# Reading a minibinder's interface with a PAAR domain

A leucine in a loop near the target's C-terminus sits at the heart of this site, offering a greasy side chain for packing and a backbone for hydrogen bonding. The target is a PAAR domain-containing protein from Gammaproteobacteria, and its partner is an 88-residue minibinder.

Target sequence: MSIRRVIVIGDRTTHGGTVLQGSHSMTAGGKNIALQGDLVACPLCKGNFPITESSSKMSANGRGVALEGMKTACDAELIASQSLVKAEE

Starting binder sequence: DNEHIVQDPEEGMDDLLETGKDQKRKLKKQKNPKHKKKLKKLLKKIEKVVDQIIKLVKKGYKKNLKKIQRKGLIWFRLSSKFYAIVQQ

Modelled complex:
């Protein structure tokens, strides 16, 4: 069981993508925390792809929080921009 | 409840302080008087808990880890409410 940095709107991916959506009820550094199902723009894969993984322990409205290293539907890995707010897998 | 949030002020102290600066900026820019009043109250509580977290870290991060985590959860809830109002 590990803790990882949470992902927020504007965070990048290993494909050079950008997280487009996040929860309006949870923030880190003033940016909304992304959840499973939130869309990520991906220039490499030419589209918007949902985050497919999440924390099993932390959620908002039944959708788990996205953490650094988790993947989108196009297999991009999420890169966290902030180091303060973390959650358990 | 998001009881599984972990604030890491050892690694993330810069982010904690920058968030405080951003919160002051957002309060100053708020034009809705009802929202500004709510944000002022929240910011006072946030600043108090941030001061408490910093003091605990200075006393010994590992020794005070559980206390730091409890106050970090309070910070997270207050900060999320603050920004939810900013976004209205």
């Amino acid at each position: 069981m590990s803790i990882r940095r949470v992902i927020v709107i504007g965070d990048r991916t290993t494909h050079g993508g950008t997280v487009l959506q996040g929860s309006h009820s949870m923030t880190a550094g003033g940016k909304n925390i992304a959840l499973q199902g939130d869309l990520v723009a991906c220039p490499l894969c030419k589209g918007n792809f949902p985050i497919t993984e999440s924390s099993s322990k932390m959620s908002a409205n039944g959708r788990g929080v996205a953490l650094e290293g988790m993947k989108t539907a196009c297999d991009a890995e999420l890169i966290a921009s902030q180091s303060l707010v973390k959650a358990e897998e | 409840d998001n009881e599984h949030i972990v604030q890491d002020p050892e690694e993330g102290m810069d982010d904690l302080l920058e968030t405080g600066k951003d919160q002051k900026r957002k309060l100053k820019k708020q034009k809705n008087p009802k929202h500004k009043k709510k944000l002022k109250k929240l910011l006072k509580k946030i600043e108090k808990v941030v001061d408490q977290i910093i003091k605990l870290v200075k006393k010994g991060y590992k020794k005070n880890l559980k206390k730091i985590q409890r106050k970090g959860l309070i910070w997270f809830r207050l900060s999320s409410k603050f920004y939810a109002i900013v976004q209205q």

All structures here are predicted, and every verdict on binding is computed from them rather than measured.

That leucine is target Leu84. In the starting design, the binder's N-terminal loop pairs its backbone with target Leu84 and Lys86. Helix 1 rests on target Gly29, Gln82 and Leu84, while helix 3 covers target Met26, Thr27, Ile33, Leu84 and Val85. Every substitution is in the binder, and each variant is compared with the current lead, initially the starting design.

## The N-terminal loop and helix 3

What do His4→Asn and Ala84→Leu do to predicted affinity? They reduce it sharply. Binder His4 lies against target Lys57 and hydrogen bonds to target Glu88, while binder Ala84 only grazes target His24. Asparagine may fall short of those partners, or leucine may crowd the interface, but the variant has no reliable pose in which to check.

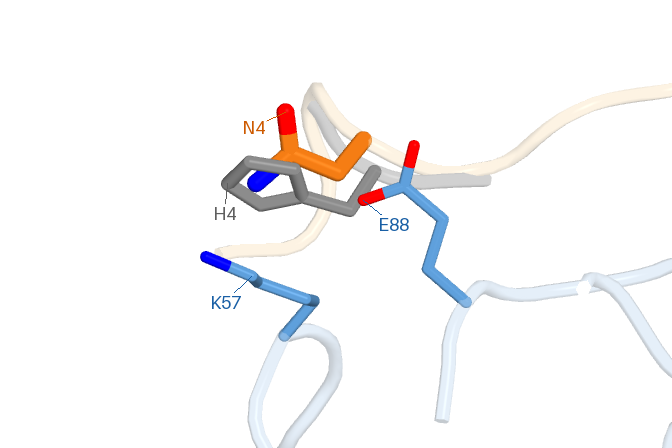
His4→Asn beside target Lys57 and Glu88, with the old side chain gray, the new one orange and target residues blue. These views use one predicted model apiece and draw its polar contacts as dashes; the discussion ignores those that don't recur across predictions.

Do Ile5→Asp and Ser80→Gln sacrifice modelled binding strength? Yes, a great deal, and the binder no longer docks convincingly. Binder Ile5 nestles against target Met58 and Val85, a nonpolar spot where a carboxylate would probably be costly to bury. Glutamine may also overshoot the hydrogen bond that binder Ser80 makes to the backbone of target Thr27.

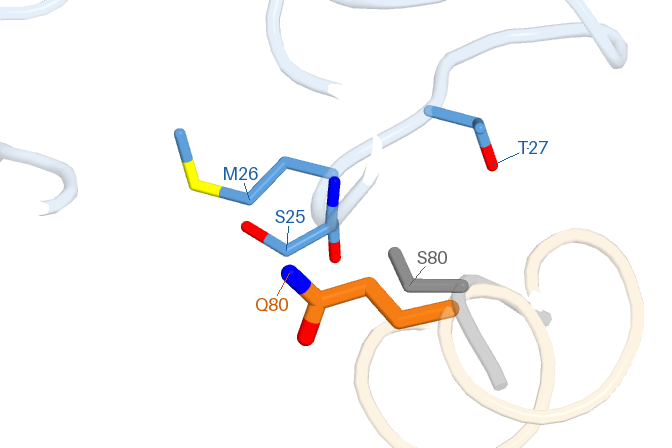
Ser80→Gln, overlaid on the lead's pose, near target Ser25, Met26 and Thr27.

Would a variant with Asp8→Thr and Ser80→Gln be predicted to bind more weakly than the current lead, or more strongly? Far more weakly, with its placement uncertain. Binder Asp8 pairs backbones with target Leu84 and forms a salt bridge with target Lys86. Threonine cannot supply that charge, although the glutamine could equally be responsible.

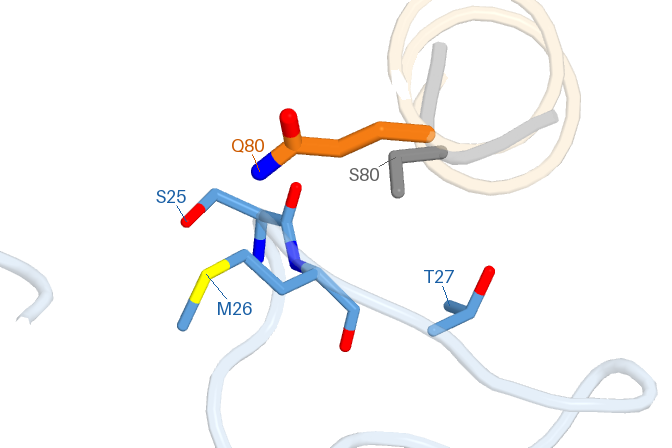
Ser80→Gln in this variant, set on the lead's pose beside target Ser25, Met26 and Thr27.

Are Gly12→Ala and Tyr83→Ile likely to strengthen binding? No, they are predicted to weaken it greatly, and no dependable pose emerges. Binder Gly12 brushes target Ser83 and Leu84, and binder Tyr83 lies over target Thr27 and Gly30. A flat ring plausibly covers the exposed backbone of a glycine better than branched isoleucine does, and alanine may separately strain the binder's loop.

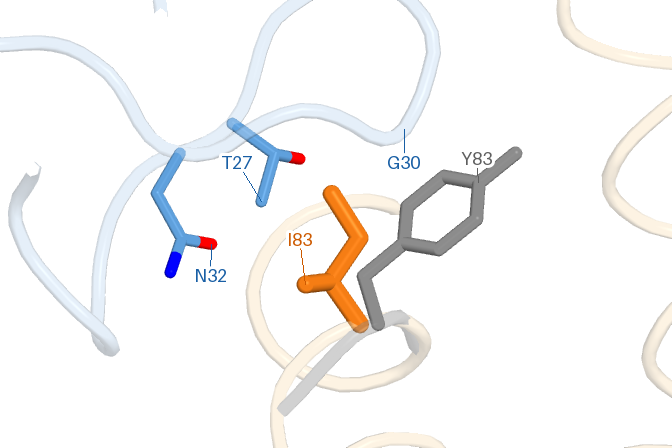
Tyr83→Ile, overlaid on the lead's pose, with target Thr27, Gly30 and Asn32.

Is it true, as a colleague thinks, that Ile5→Leu with Ser79→Thr gives poorer predicted binding? Yes, much poorer, with no trustworthy docking. Leucine keeps the hydrophobicity that isoleucine brings to target Met58 and Val85, so shape may matter here. However, binder Ser79 skims target Thr27, and adding a branch within that helix could also do harm.

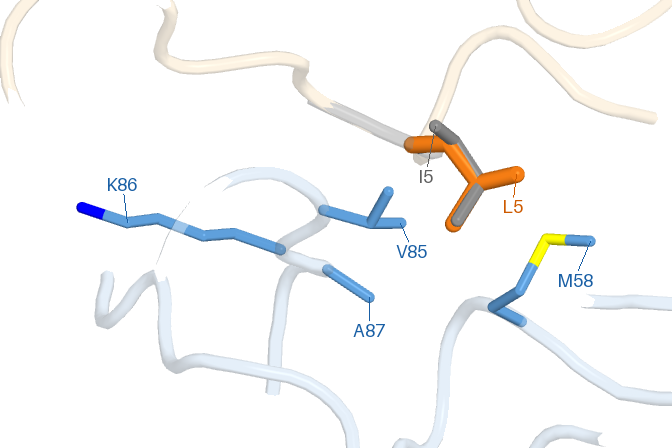
Ile5→Leu among target Met58, Val85, Lys86 and Ala87.

## Helices 1 and 3 along the target's glycine-rich loop

How does computed affinity respond to Thr19→Tyr and Gln87→Tyr? It falls steeply. Binder Thr19 sits against target Gly29, and binder Gln87 hydrogen bonds to target His24 and Asn32. Large rings may fit poorly in place of these smaller polar groups, though the new complex is too uncertain to show it.

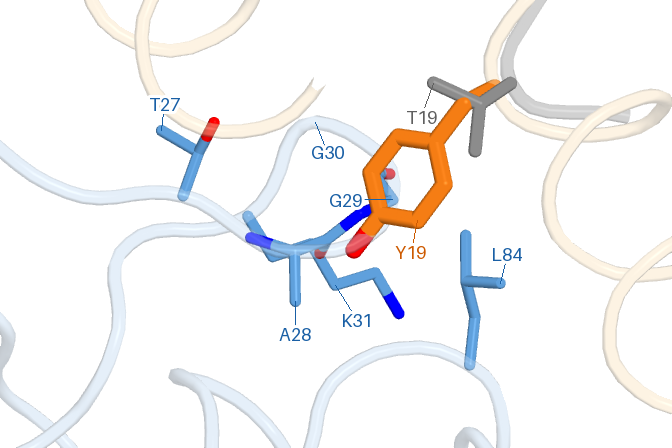
Thr19→Tyr, placed on the lead's pose, near target Thr27 through Lys31 and Leu84.

Do Ile5→Lys and Ser80→Tyr cost predicted binding strength? Yes, heavily, and the pose becomes unreliable. Lysine brings a charge to the position facing target Met58 and Val85. Tyrosine keeps a hydroxyl, but probably holds it too far out to replace serine's bond to the backbone of target Thr27.

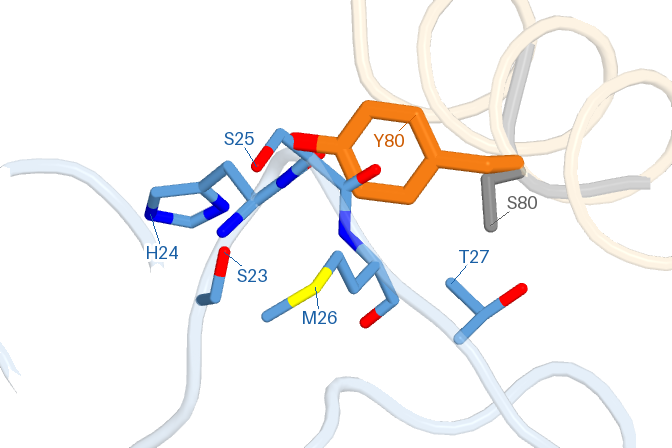
Ser80→Tyr, overlaid on the lead's pose, alongside target Ser23 through Thr27.

Would Gly12→Lys, Asp15→Glu, Phe76→Ile and Ala84→Ser together make modelled binding weaker or stronger? Much weaker, with no settled pose. Binder Phe76 presses into target Met26, Ile33 and Val85, while binder Asp15 touches target Gln82 and bonds to the backbone of target Ser83. Losing aromatic bulk over that hydrophobic patch is one plausible cause among four.

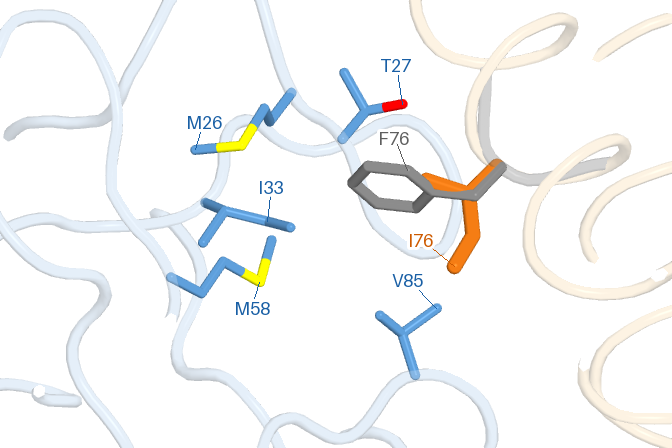
Phe76→Ile, set on the lead's pose, facing target Met26, Ile33, Met58 and Val85.

Should Tyr83→Asn and Gln87→His be expected to strengthen binding? No, the prediction is a large loss. Asparagine removes the ring covering target Thr27 and Gly30, and histidine may miss glutamine's hydrogen bonds to target His24 and Asn32. The variant's own contacts cannot be read reliably.

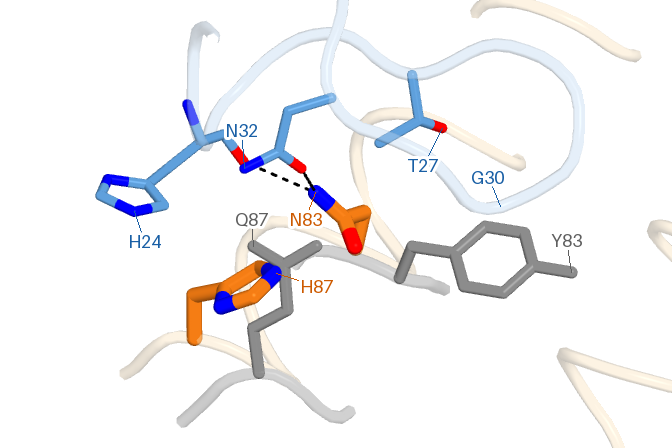
Tyr83→Asn and Gln87→His with target His24, Thr27, Gly30 and Asn32.

## Around target Met26 and Met58

A colleague expects Asn2→Leu with Phe76→Val to bind more poorly than the current lead; does the prediction agree? Yes, by a wide margin, and the docking is doubtful. Binder Asn2 leans on target Met58, a contact that leucine might seem to suit. Valine, though, is probably too small to span target Met26, Ile33 and Val85 as phenylalanine does.

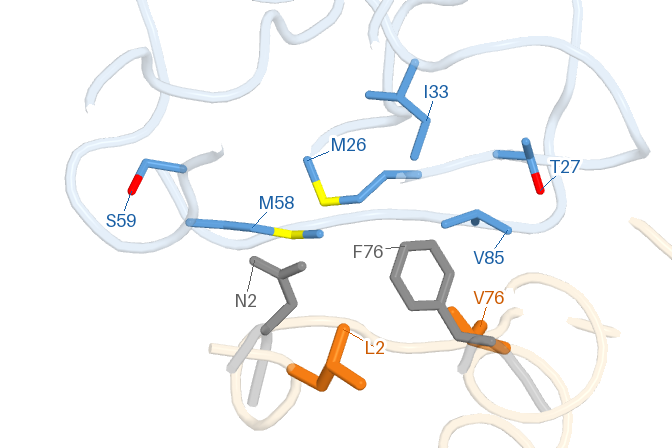
Phe76→Val and Asn2→Leu near target Met26, Ile33, Met58 and Val85.

What do Ile5→Val and Ser80→Asn do to predicted affinity? They raise it, and this variant becomes the current lead. Binder Asn80 keeps the bond to the backbone of target Thr27, adds another hydrogen bond to that residue and rests against target Met26. Binder Val5 retains target Met58 but lets go of target Val85. Elsewhere, binder Asn2 eases off target Met58, and binder Gln87 loses its bond to target His24.

Asparagine may have a reach that serine lacks and that glutamine and tyrosine exceed. Valine, unlike leucine, aspartate or lysine, preserves isoleucine's branching next to the backbone, which suits an extended chain. Neither substitution is tested alone, so the gain belongs to the pair.

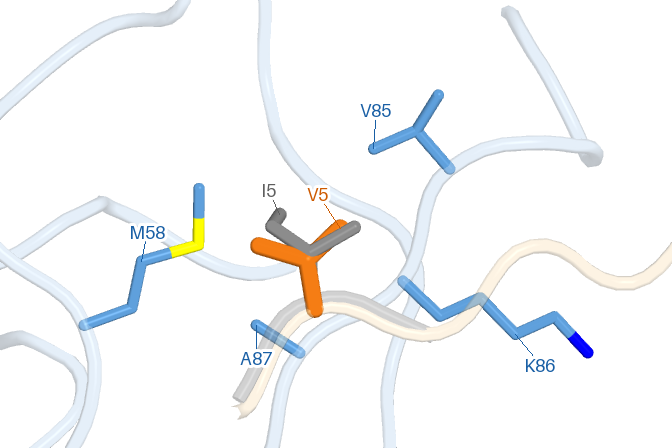
Ile5→Val beside target Met58, Val85, Lys86 and Ala87.

## Helix 1 and its surroundings

Do Asp1→Tyr and Asp15→Trp sacrifice computed binding strength? Yes, severely, leaving no credible pose. Binder Asp1 makes only glancing contact with target Lys57, Met58 and Ser59. Binder Asp15 hydrogen bonds to the backbone of target Ser83, a job for which bulky tryptophan seems poorly suited.

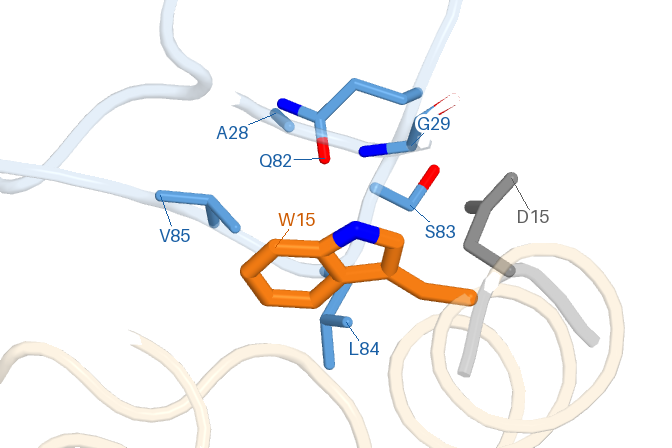
Asp15→Trp, overlaid on the lead's pose, near target Gly29 and Gln82 through Val85.

Would a variant with Gly12→Phe, Leu16→Tyr, Ser79→Asn and Gln87→Asn be expected to bind more weakly or more strongly? Far more weakly, and its position is unresolved. Binder Leu16 sits against target Leu84 with binder Gly12 close by, so two new rings may overcrowd that spot. Shortening binder Gln87 could also break its bond to target Asn32.

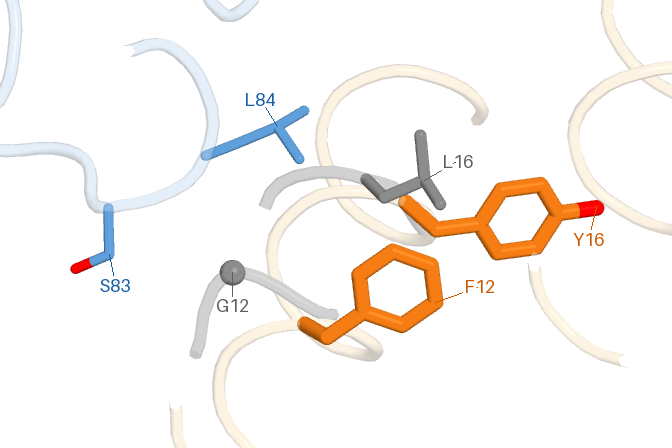
Gly12→Phe and Leu16→Tyr, placed on the lead's pose, beside target Ser83 and Leu84.

Are Gln23→Met and Lys26→Arg likely to strengthen binding? No, they are predicted to be about neutral, and the current lead stays. Binder position 23 has no lasting target contact before or after, and binder Arg26 merely grazes target Gly30. Binder Val6 gains packing against target Ile3, without evident benefit.

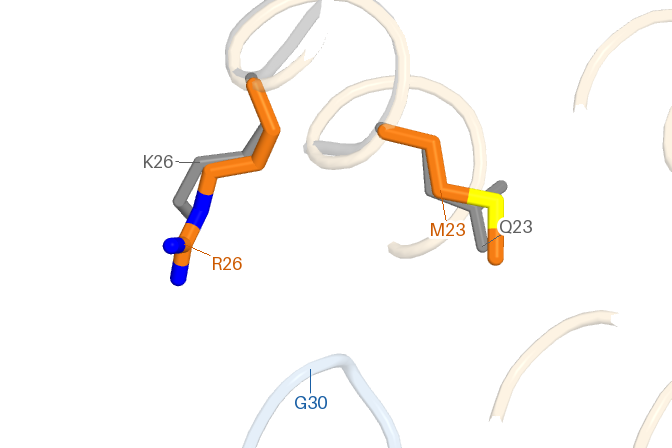
Lys26→Arg and Gln23→Met with target Gly30.

Is a colleague correct that Glu3→His, Gln23→Met, Glu47→Ile and Lys81→Arg together give poorer predicted binding? No, predicted binding is stronger, and all four pass into the current lead. None of these positions touches the target steadily before or after, so the contacts do not explain the gain.

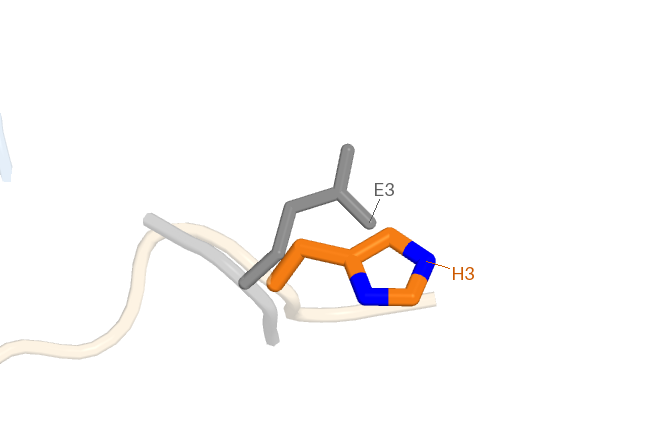
Glu3→His, with no target residue close enough to be drawn.

## The N-terminal loop along the target's C-terminal stretch

What happens to modelled affinity with Val5→Leu, Asp8→Asn, Glu11→Lys and Gln87→Leu? It drops a long way, and no reliable pose remains. Binder Asp8 and Glu11 both form salt bridges with target Lys86, and Glu11 also pairs with target Arg5. Neutralizing one acid and reversing the other probably sets up repulsion. The leucines may add to the cost, by altering the fit on target Met58 and removing the hydrogen bond to target Asn32.

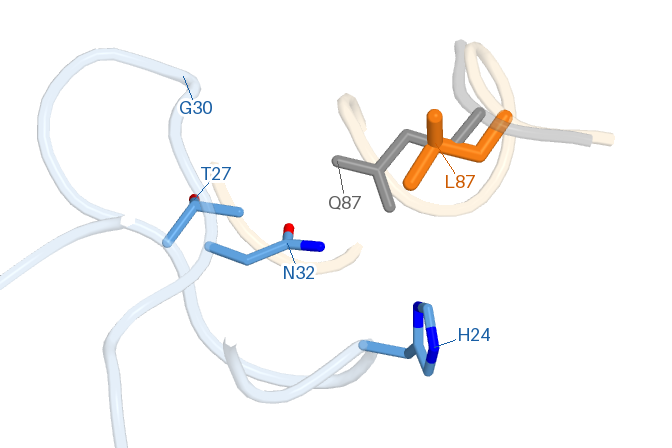
Gln87→Leu, overlaid on the lead's pose, near target His24, Thr27, Gly30 and Asn32.

Do Asn2→Gly and Gln7→Ile sacrifice predicted binding strength? No, it improves, and both join the current lead. Binder Gln7 rests on target Leu84 alone, whereas Ile7 reaches target Val85 as well. Binder Gly2 only brushes target Lys57 and Met58, much as Asn2 brushes Met58. A branched hydrocarbon meeting two nonpolar side chains is a reasonable explanation, although glycine's share cannot be separated out.

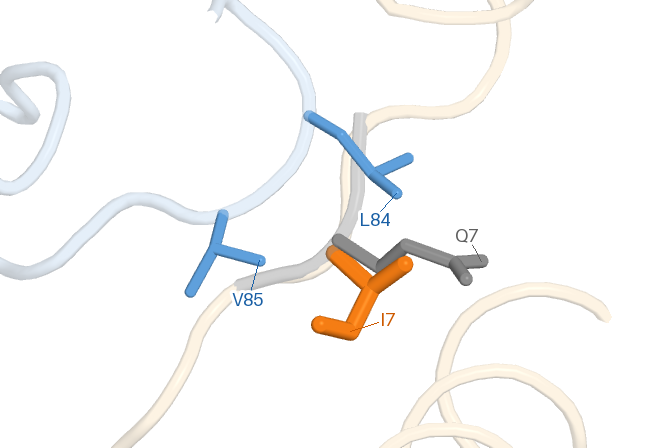
Gln7→Ile beside target Leu84 and Val85.

Would His4→Gln with Gly12→Ser be predicted to bind more weakly than the current lead, or more strongly? Much more weakly. Binder His4 by now only skims the target, while Gln4 settles against target Lys57 and Glu88. Binder Ser12 meets target Ser83 and Leu84 more fully than glycine does, and binder Asp15 shifts its packing from target Gln82 to Leu84. These closer contacts do not explain the loss. Every variant replacing binder Gly12 fares badly, which suggests a need for its small size or flexibility, though other substitutions always accompany the change.

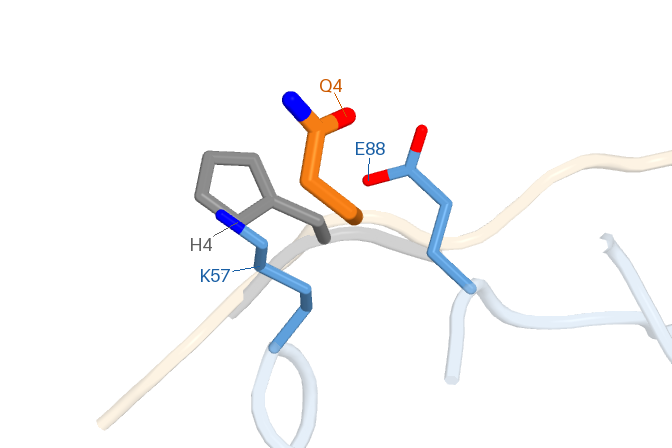
His4→Gln beside target Lys57 and Glu88.

## The whole interface

The best design carries Asn2→Gly, Glu3→His, Ile5→Val, Gln7→Ile, Gln23→Met, Glu47→Ile, Ser80→Asn and Lys81→Arg. Its predicted binding is far better than the starting design's. The interface is modelled with confidence, and here binder His3 makes a backbone-to-backbone hydrogen bond with target Lys57.

Final binder sequence: DGHHVVIDPEEGMDDLLETGKDMKRKLKKQKNPKHKKKLKKLLKKIIKVVDQIIKLVKKGYKKNLKKIQRKGLIWFRLSNRFYAIVQQ

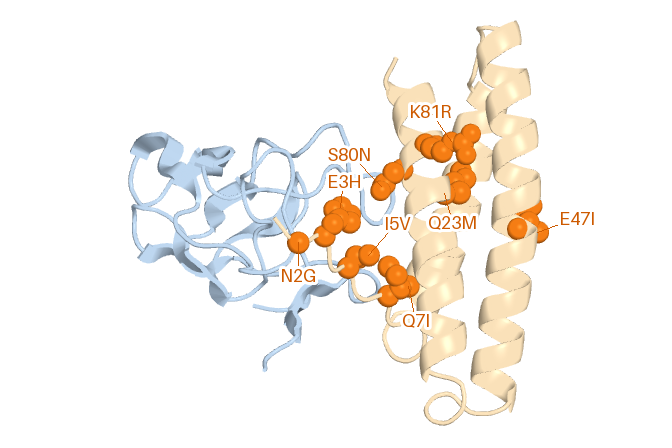
The final complex, with the target pale blue, the binder pale orange and side chains that differ from the start as orange spheres.

The predictions favor an extended binder loop whose Val6 and Asp8 pair backbones with target Lys86 and Leu84. Along it, they favor nonpolar, β-branched side chains at binder positions 5 and 7, facing target Met58, Leu84 and Val85, and acids at 8 and 11, facing target Arg5 and Lys86. Binder Gly12, Asp15, Leu16 and Thr19 continue the interface into helix 1.

On helix 3, the favored design keeps binder Trp75 and Phe76 on the hydrophobic patch and binder Tyr83 over target Thr27 and Gly30. Amides at binder positions 80 and 87 hydrogen bond to target Thr27 and Asn32.

Because every variant combines substitutions, the cautions are inferences. The predictions argue against a charge or leucine at binder position 5, removing the loop's acids at 8 and 11, or replacing binder Gly12 or Gln87. They also disfavor smaller side chains at binder positions 76 and 83, large rings at 15, 16 and 19, and glutamine or tyrosine at 80.